A Minibinder Against a Hanseniaspora Pyridoxamine 5'-Phosphate Oxidase N-Terminal Domain Protein

The starting design is a 73-residue, three-helix minibinder set against the pyridoxamine 5'-phosphate oxidase N-terminal domain-containing protein of Hanseniaspora. All structures here are computed, and every change in binding is a model's prediction rather than a measurement.

Target sequence: MSSLNKSQFPDHLQYLLAESKYLHLATSNPETNVPSISMMHYLYISEDKTFLPEDNKLIVVLTPKHTTKFKNISKNKNVSVLLHDWMLSGKENPNEKNEQFSNLLKQLNQQELKRNISASISGEAFVLKDEKEIQYYQDYLQKQDPESMNYKCDSYAIIKIKITSVKTSDEKNNINVIE

Starting binder sequence: SALAALLAKAKAAHIQARSDDDMAARLYSSLRRFVRRYEARTAPTGMSDENARIIREMKDILRQIESRHFNRN

Computed backbone of the complex, before any changes:
């Protein structure tokens, strides 16, 4: 069986899930196979904190119901997620604006070094239907990030993504597969 | 002040990021972290009125990035 069922994620993946503030979600049109990418807030929910005890490690996101990702997921549960902690380098940038931007990011992070790690996550996405489960993750999101957008609007849906495999690149460029 | 200088740089970066989702995402992540840490560090003593205003403007930038770049697809 997969490592997902036996143990916690490795430290570098746990760091990435906690410290990244957004993800890139890839979905596919179920008829045309055309991919779509959306930048999103998310929650990471470890298996000891899920609403349903049978759920394993989850990524939880909110989407307006009119979006392409919502329509895609409704008929094609297969999704991919990219998380990363990359720092821009000023040396390969062809204009001075990107150098100034890199310096700003360093100042904002108070000169803390980024670990330059990434994760490609495969998962299955499900639109939440049960009102108690919806309320649980709405409250969880509000508690984790009280200054975020109001998540209790009826025009939004909550998606839980059941993580099925992860491929990471750590700070030493080692590739790890967790499935 | 150093905080005001950071705000000015963040405003300039935000203008550049309006057409660049990756730049917007990176600005968002770093600025949000800075604001949360700054608020945590200053919670026991509070902020001056000037610094509180600057932090509010930084949060406005965060909200604008969310509105423009998140959940587009």
């Amino acid at each position: 069986m997969s490592s997902l069922n036996k143990s916690q994620f490795p430290d570098h993946l746990q760091y990435l899930l906690a410290e990244s503030k957004y993800l890139h979600l890839a979905t596919s049109n179920p008829e045309t196979n055309v991919p779509s990418i959306s930048m999103m807030h998310y929650l990471y929910i470890s298996e000891d904190k899920t609403f349903l005890p049978e759920d394993n490690k989850l990524i939880v996101v909110l989407t307006p119901k009119h979006t392409t990702k919502f329509k895609n997921i409704s008929k094609n549960k297969n999704v991919s997620v990219l998380l990363h902690d990359w720092m821009l380098s000023g040396k390969e940038n062809p204009n001075e604006k990107n150098e100034q931007f890199s310096n700003l990011l360093k100042q904002l992070n108070q000169q803390e070094l980024k670990r330059n790690i990434s994760a490609s996550i495969s998962g299955e996405a499900f639109v939440l239907k049960d009102e108690k489960e919806i309320q649980y993750y709405q409250d969880y999101l509000q508690k984790q990030d009280p200054e975020s957008m109001n998540y209790k609007c009826d025009s939004y849906a909550i998606i839980k993504i059941k993580i099925t495999s992860v491929k990471t690149s750590d700070e030493k460029n080692n590739i790890n597969v967790i499935e | 002040s150093a905080l005001a200088a950071l705000l000015a740089k963040a405003k300039a970066a935000h203008i550049q990021a309006r057409s660049d989702d990756d730049m917007a995402a990176r600005l968002y992540s770093s600025l949000r972290r800075f604001v949360r840490r700054y608020e945590a560090r200053t919670a026991p003593t509070g902020m001056s009125d000037e610094n509180a205003r600057i932090i509010r403007e930084m949060k406005d930038i965060l909200r604008q990035i969310e509105s423009r770049h998140f959940n587009r697809n």

The binder's first two helices rest on a target helix bearing Phe101, Leu104 and Leu108. The second also crosses the target's Glu19, Lys21 and Tyr22. The third reaches the target's His41 and Glu147, and the tail runs along the target strand containing Met39. Every swap is made in the binder, and each variant is compared with the working design, the best so far.

We begin with alanine 25 to serine. Ala25, in the second helix, sits against the target's Tyr22 and Met39. Scored against the working design, the variant is predicted to bind far worse. The model finds no convincing placement for it, so there are no new contacts to read. A hydroxyl may be costly in a snug, largely nonpolar spot. Alanine stays.

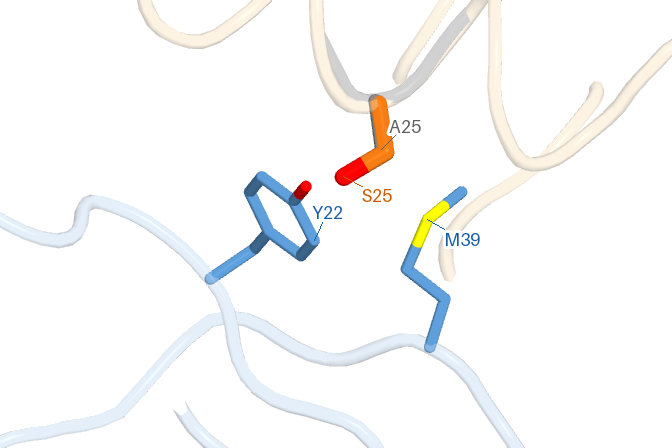
Alanine 25 to serine, laid onto the earlier pose near Tyr22 and Met39, with the old side chain gray, the new one orange and target residues blue. Dashes in these pictures mark polar contacts in a single prediction; the description keeps to bonds found in a majority of the models.

Next comes arginine 36 to lysine, further along that helix, where Arg36 only grazes the target's Gln144. The variant is expected to bind about as well as the working design. Lys36 hydrogen-bonds to the backbone of Gln144, but exchanging one flexible positive side chain for another seems to matter little. The swap is not kept.

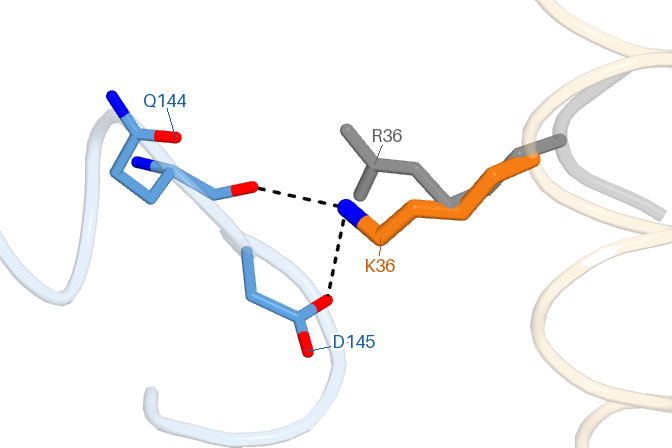
Arginine 36 to lysine, with the target's Gln144 and Asp145.

Consider serine 30 to threonine. Ser30, midway along the second helix, lies against the target's Leu108 and hydrogen-bonds to its Asn109. In predicted binding, the working design has a large advantage. The variant has no reliable pose. Threonine retains a hydroxyl, so the likely trouble is its extra methyl, which branches close to the backbone and suits helices poorly. Serine remains.

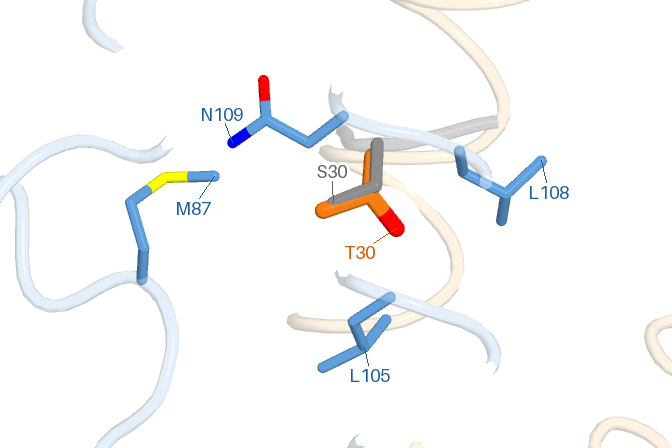
Serine 30 to threonine, with the target's Met87, Leu105, Leu108 and Asn109.

In the third helix we try glutamate 66 to lysine. Glu66 rests on the target's His41 and hydrogen-bonds to it. The predicted effect is stronger binding. Lys66 gives up that bond but still touches His41, and it forms a salt bridge with the target's Asp145. The binder's Arg37 also pairs with the target's Glu19. A positive charge probably suits the acidic patch around Asp145. This variant becomes the working design.

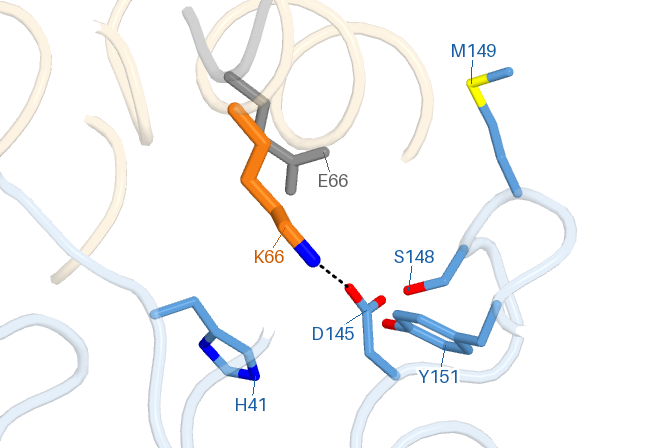
Glutamate 66 to lysine, with the target's His41, Asp145 and Ser148.

Now three swaps come together: serine 29 to glutamine, phenylalanine 34 to tyrosine and asparagine 71 to aspartate. In the second helix, Ser29 touches the target's Lys21 and Tyr22, and Phe34 its Leu108. In the tail, Asn71 touches the target's Met40 and Pro64 and hydrogen-bonds to its Met39, Leu62 and Lys69. Modelled binding appears enhanced.

Gln29 reaches the target backbone at Ser20 and His84 with hydrogen bonds, while Tyr34 stays on Leu108. Asp71 keeps the backbone pairing with Met39 but loses Met40 and Leu62. Glutamine's longer reach is a plausible benefit, though no single swap can take the credit. All three are carried forward.

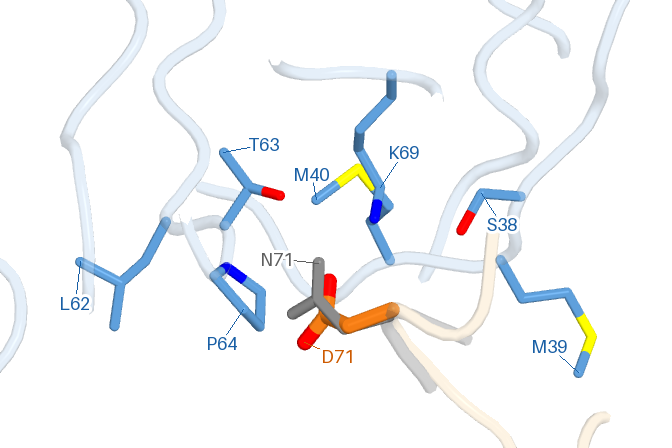
Asparagine 71 to aspartate, with the target's Met39, Met40, Leu62, Pro64 and Lys69.

The next swap is serine 30 to valine, replacing the residue that touches the target's Leu108 and bonds to its Asn109. The predicted outcome is a large loss in binding. Val30 contacts the target's Leu105, Leu108 and Asn109 but cannot supply the hydrogen bond, and the binder's Tyr28 slips off the target's Lys21 and Tyr22. Valine branches like threonine, again suggesting that this shape fits badly. We keep serine.

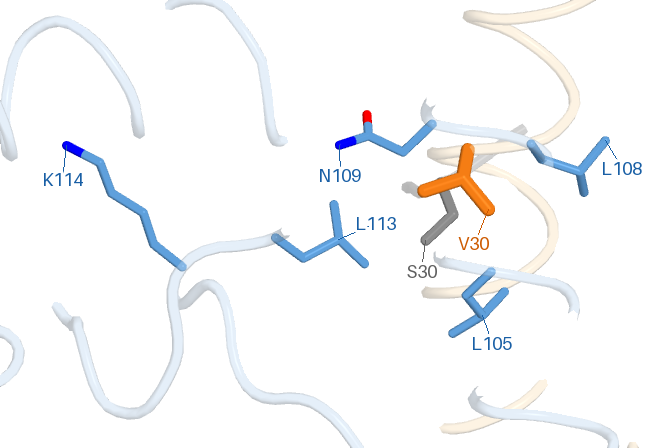
Serine 30 to valine, with the target's Leu105, Leu108 and Asn109.

Take arginine 36 to glutamate. In the current working design, Arg36 lies near the target's Lys21, another positive charge. The variant is predicted to bind better. Glu36 forms a salt bridge with Lys21, probably turning repulsion into attraction. That would also explain why lysine, which preserved the charge, made little difference. Glu36 joins the working design.

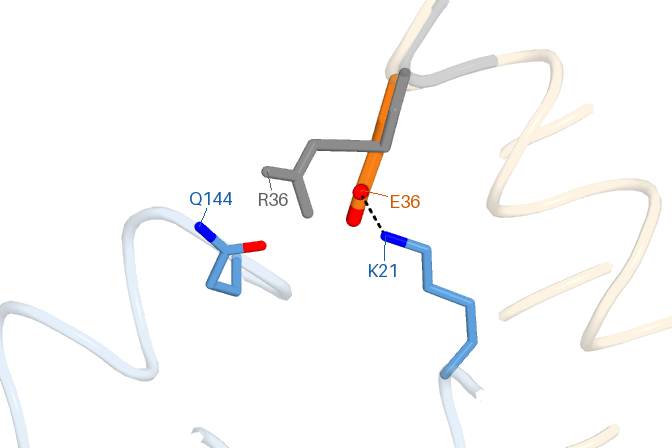
Arginine 36 to glutamate, with the target's Lys21 and Gln144.

We turn to arginine 26 to tyrosine in the second helix. Arg26 hydrogen-bonds to the backbone of the target's Trp86 and leans on its Phe101. The variant is expected to roughly match the working design in binding. Tyr26 loses the bond but spreads over the target's His84, Trp86, Leu88 and Phe101. Broader packing may simply offset the lost polar contact. Arginine is retained.

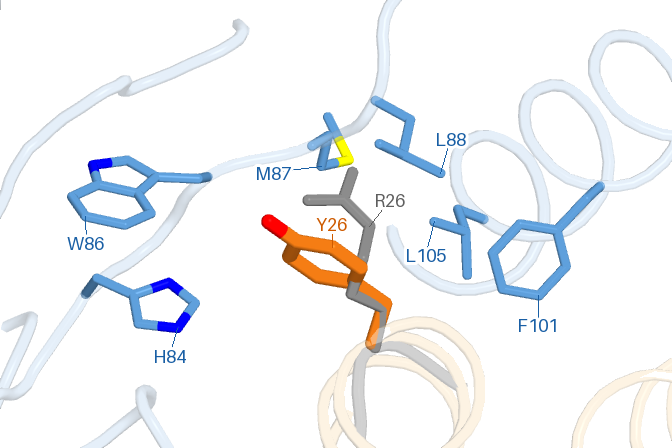
Arginine 26 to tyrosine, with the target's His84, Trp86, Leu88 and Phe101.

Next is arginine 33 to aspartate. Arg33, also in the second helix, forms salt bridges with the target's Glu19 and Asp85, and hydrogen-bonds to its Asn109 and the backbone of Glu19. The predicted advantage in binding goes to the working design, by a wide margin. Asp33 pairs with the target's Lys21 but abandons that network, and the binder's Gln29 shifts to different backbone partners. A short acid is presumably a poor match for a site lined by acids. Arg33 stays.

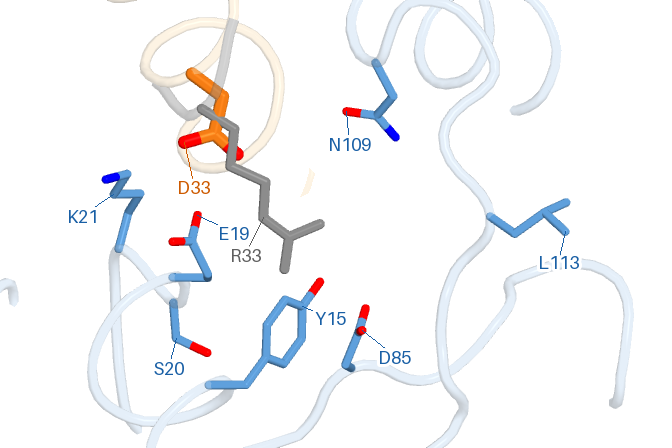
Arginine 33 to aspartate, with the target's Glu19, Lys21, Asp85 and Asn109.

Another variant combines alanine 10 to glycine, glutamine 29 to leucine and leucine 31 to alanine. Ala10, in the first helix, just brushes the target's Leu104. Gln29 bonds to the target backbone at Ser20 and His84, and Leu31, in the second helix, rests on the target's Leu108. The expected effect is much weaker binding. No dependable pose emerges. Glycine can loosen a helix, leucine has no side-chain hydrogen bonds to offer, and alanine covers less surface, but this variant cannot separate those costs. None is kept.

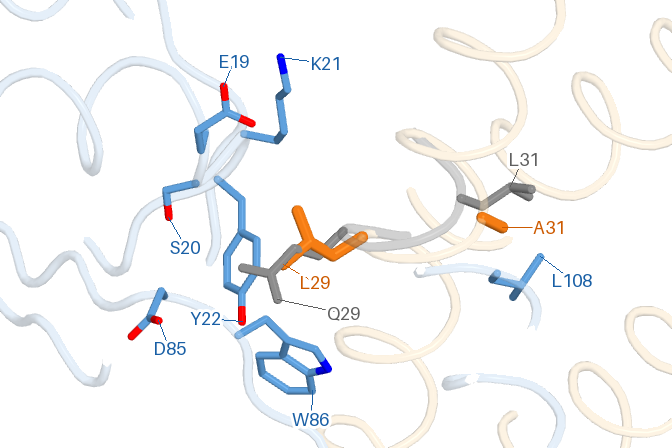
Glutamine 29 to leucine and leucine 31 to alanine, with the target's Ser20, Tyr22 and Leu108.

Now take glutamine 16 to alanine, glutamine 29 to aspartate and aspartate 71 back to asparagine. Gln16, in the first helix, touches the target's Lys97, Gln29 holds the target backbone as before, and Asp71 contacts the target's Met39 and Pro64. In the model, binding appears diminished.

Ala16 makes no lasting contact, while Asn71 regains its bonds to the target's Leu62 and Lys69. Asp29 pairs with the target's Lys114 but loses the backbone bonds, and the binder's Arg33 loses its salt bridges. Disruption around positions 29 and 33 is a reasonable suspect, although the swaps are not isolated. The working design stands.

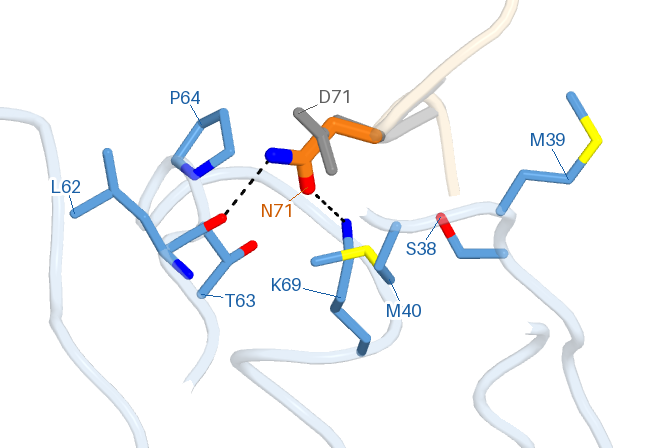
Aspartate 71 to asparagine, with the target's Met39, Met40, Leu62 and Lys69.

We then try alanine 10 to serine, where alanine has only glancing contact with the target's Leu104. The predicted binding outcome is a wash. Ser10 is just as marginal a contact, so this position probably has room for a small hydroxyl. Alanine is left in place.

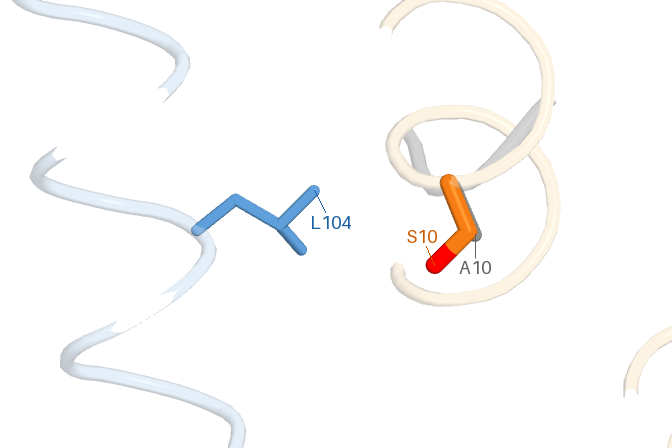
Alanine 10 to serine, with the target's Leu104.

Consider histidine 69 to asparagine, at the end of the third helix. His69 now makes only slight contact with the target's Met39. The variant's binding is predicted to be far worse, and the model cannot place it with confidence. So small a contact does not explain this. Histidine might support the binder's own fold or position its tail, but that is conjecture. His69 stays.

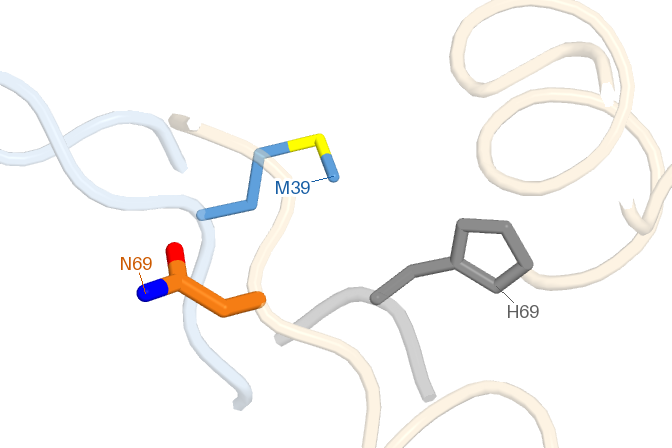
Histidine 69 to asparagine, laid onto the earlier pose beside the target's Met39.

In the first helix we try lysine 9 to glutamine. Lys9 lies on the target's Leu104 and hydrogen-bonds to its Gln107. The variant is expected to be about level with the working design in binding. Gln9 keeps the packing and drops the bond, suggesting that neither the bond nor the charge contributes much. The swap is not adopted.

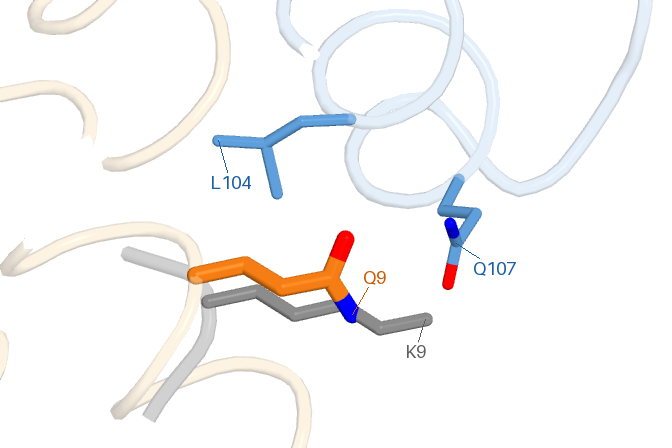
Lysine 9 to glutamine, with the target's Leu104 and Gln107.

Next is serine 30 to leucine, again beside the target's Leu108 and Asn109. Predicted binding favors the working design. Leu30 touches the target's Leu105, Leu108 and Asn109 without the hydrogen bond, and the binder's Arg26 leaves the target's Phe101. The loss is plain but smaller than with threonine or valine, perhaps because leucine branches farther out and suits a helix better. Serine is kept.

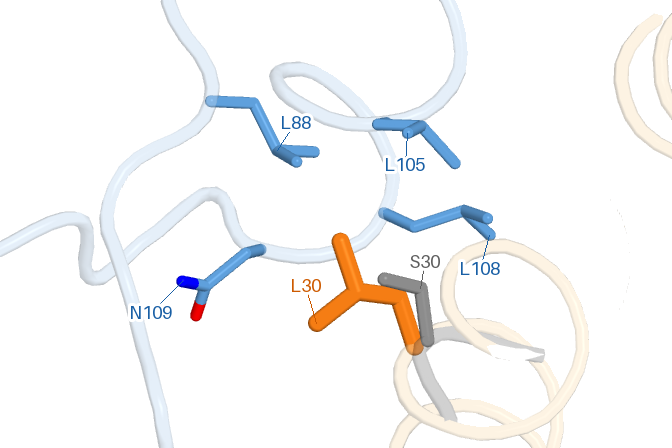
Serine 30 to leucine, with the target's Leu88, Leu105, Leu108 and Asn109.

We also try glutamine 29 to leucine on its own. Gln29 lies against the target's Ser20 and Tyr22, bonding to the backbone of Ser20 and His84. The predicted effect is far weaker binding. Leu29 touches the target's Ser20, Lys21 and Met87, but probably leaves polar backbone groups covered and without a partner. This swap alone could account for the earlier combination with Gly10 and Ala31, though it does not show those to be harmless. Glutamine stays.

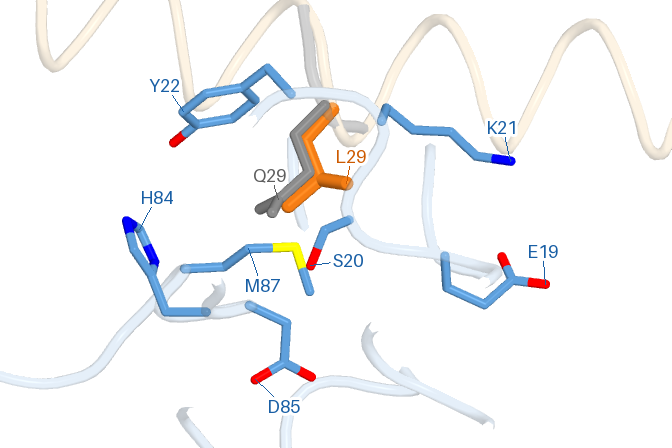
Glutamine 29 to leucine, with the target's Ser20, Lys21, Tyr22, His84 and Met87.

The best design overall carries Gln29, Tyr34, Glu36, Lys66 and Asp71. It is predicted to bind far better than the starting design, and its interface is modelled with confidence.

Final binder sequence: SALAALLAKAKAAHIQARSDDDMAARLYQSLRRYVERYEARTAPTGMSDENARIIREMKDILRQIKSRHFDRN

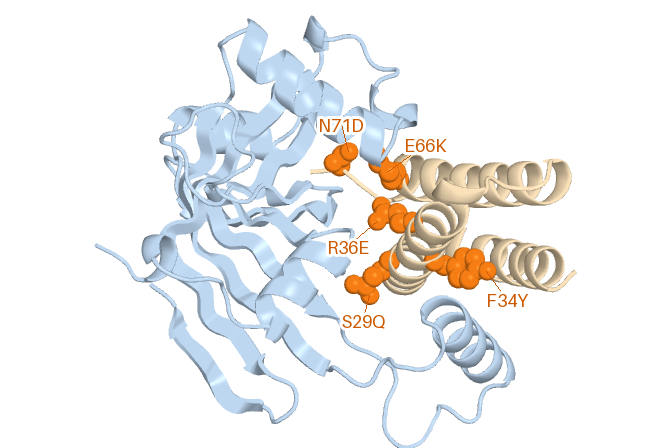
The final complex, with the target pale blue, the binder pale orange and side chains that differ from the start as orange spheres.

For this target, the predictions favor an interface built on the binder's second helix. Position 25 suits a small nonpolar residue beside the target's Tyr22, and position 30 a small, unbranched hydrogen-bonding one beside its Asn109. Glutamine at 29 reaches the target backbone, and arginine at 33 engages the target's Glu19 and Asp85. Charge is best matched locally, with an acid at 36 facing the target's Lys21 and a base at 66 facing its Asp145. The design also keeps nonpolar cover over the target's Phe101 and Leu108, and backbone pairing between its tail and the target's Met39, though neither is tested in isolation.

Binder positions 9, 10 and 26 tolerate the single swaps tried, while the separate contributions of Tyr34 and Asp71 remain unknown. The predictions argue against a hydroxyl at 25, leucine at 29, added bulk or branching at 30, and an acid at 33. They also favor keeping His69, even though it scarcely meets the target.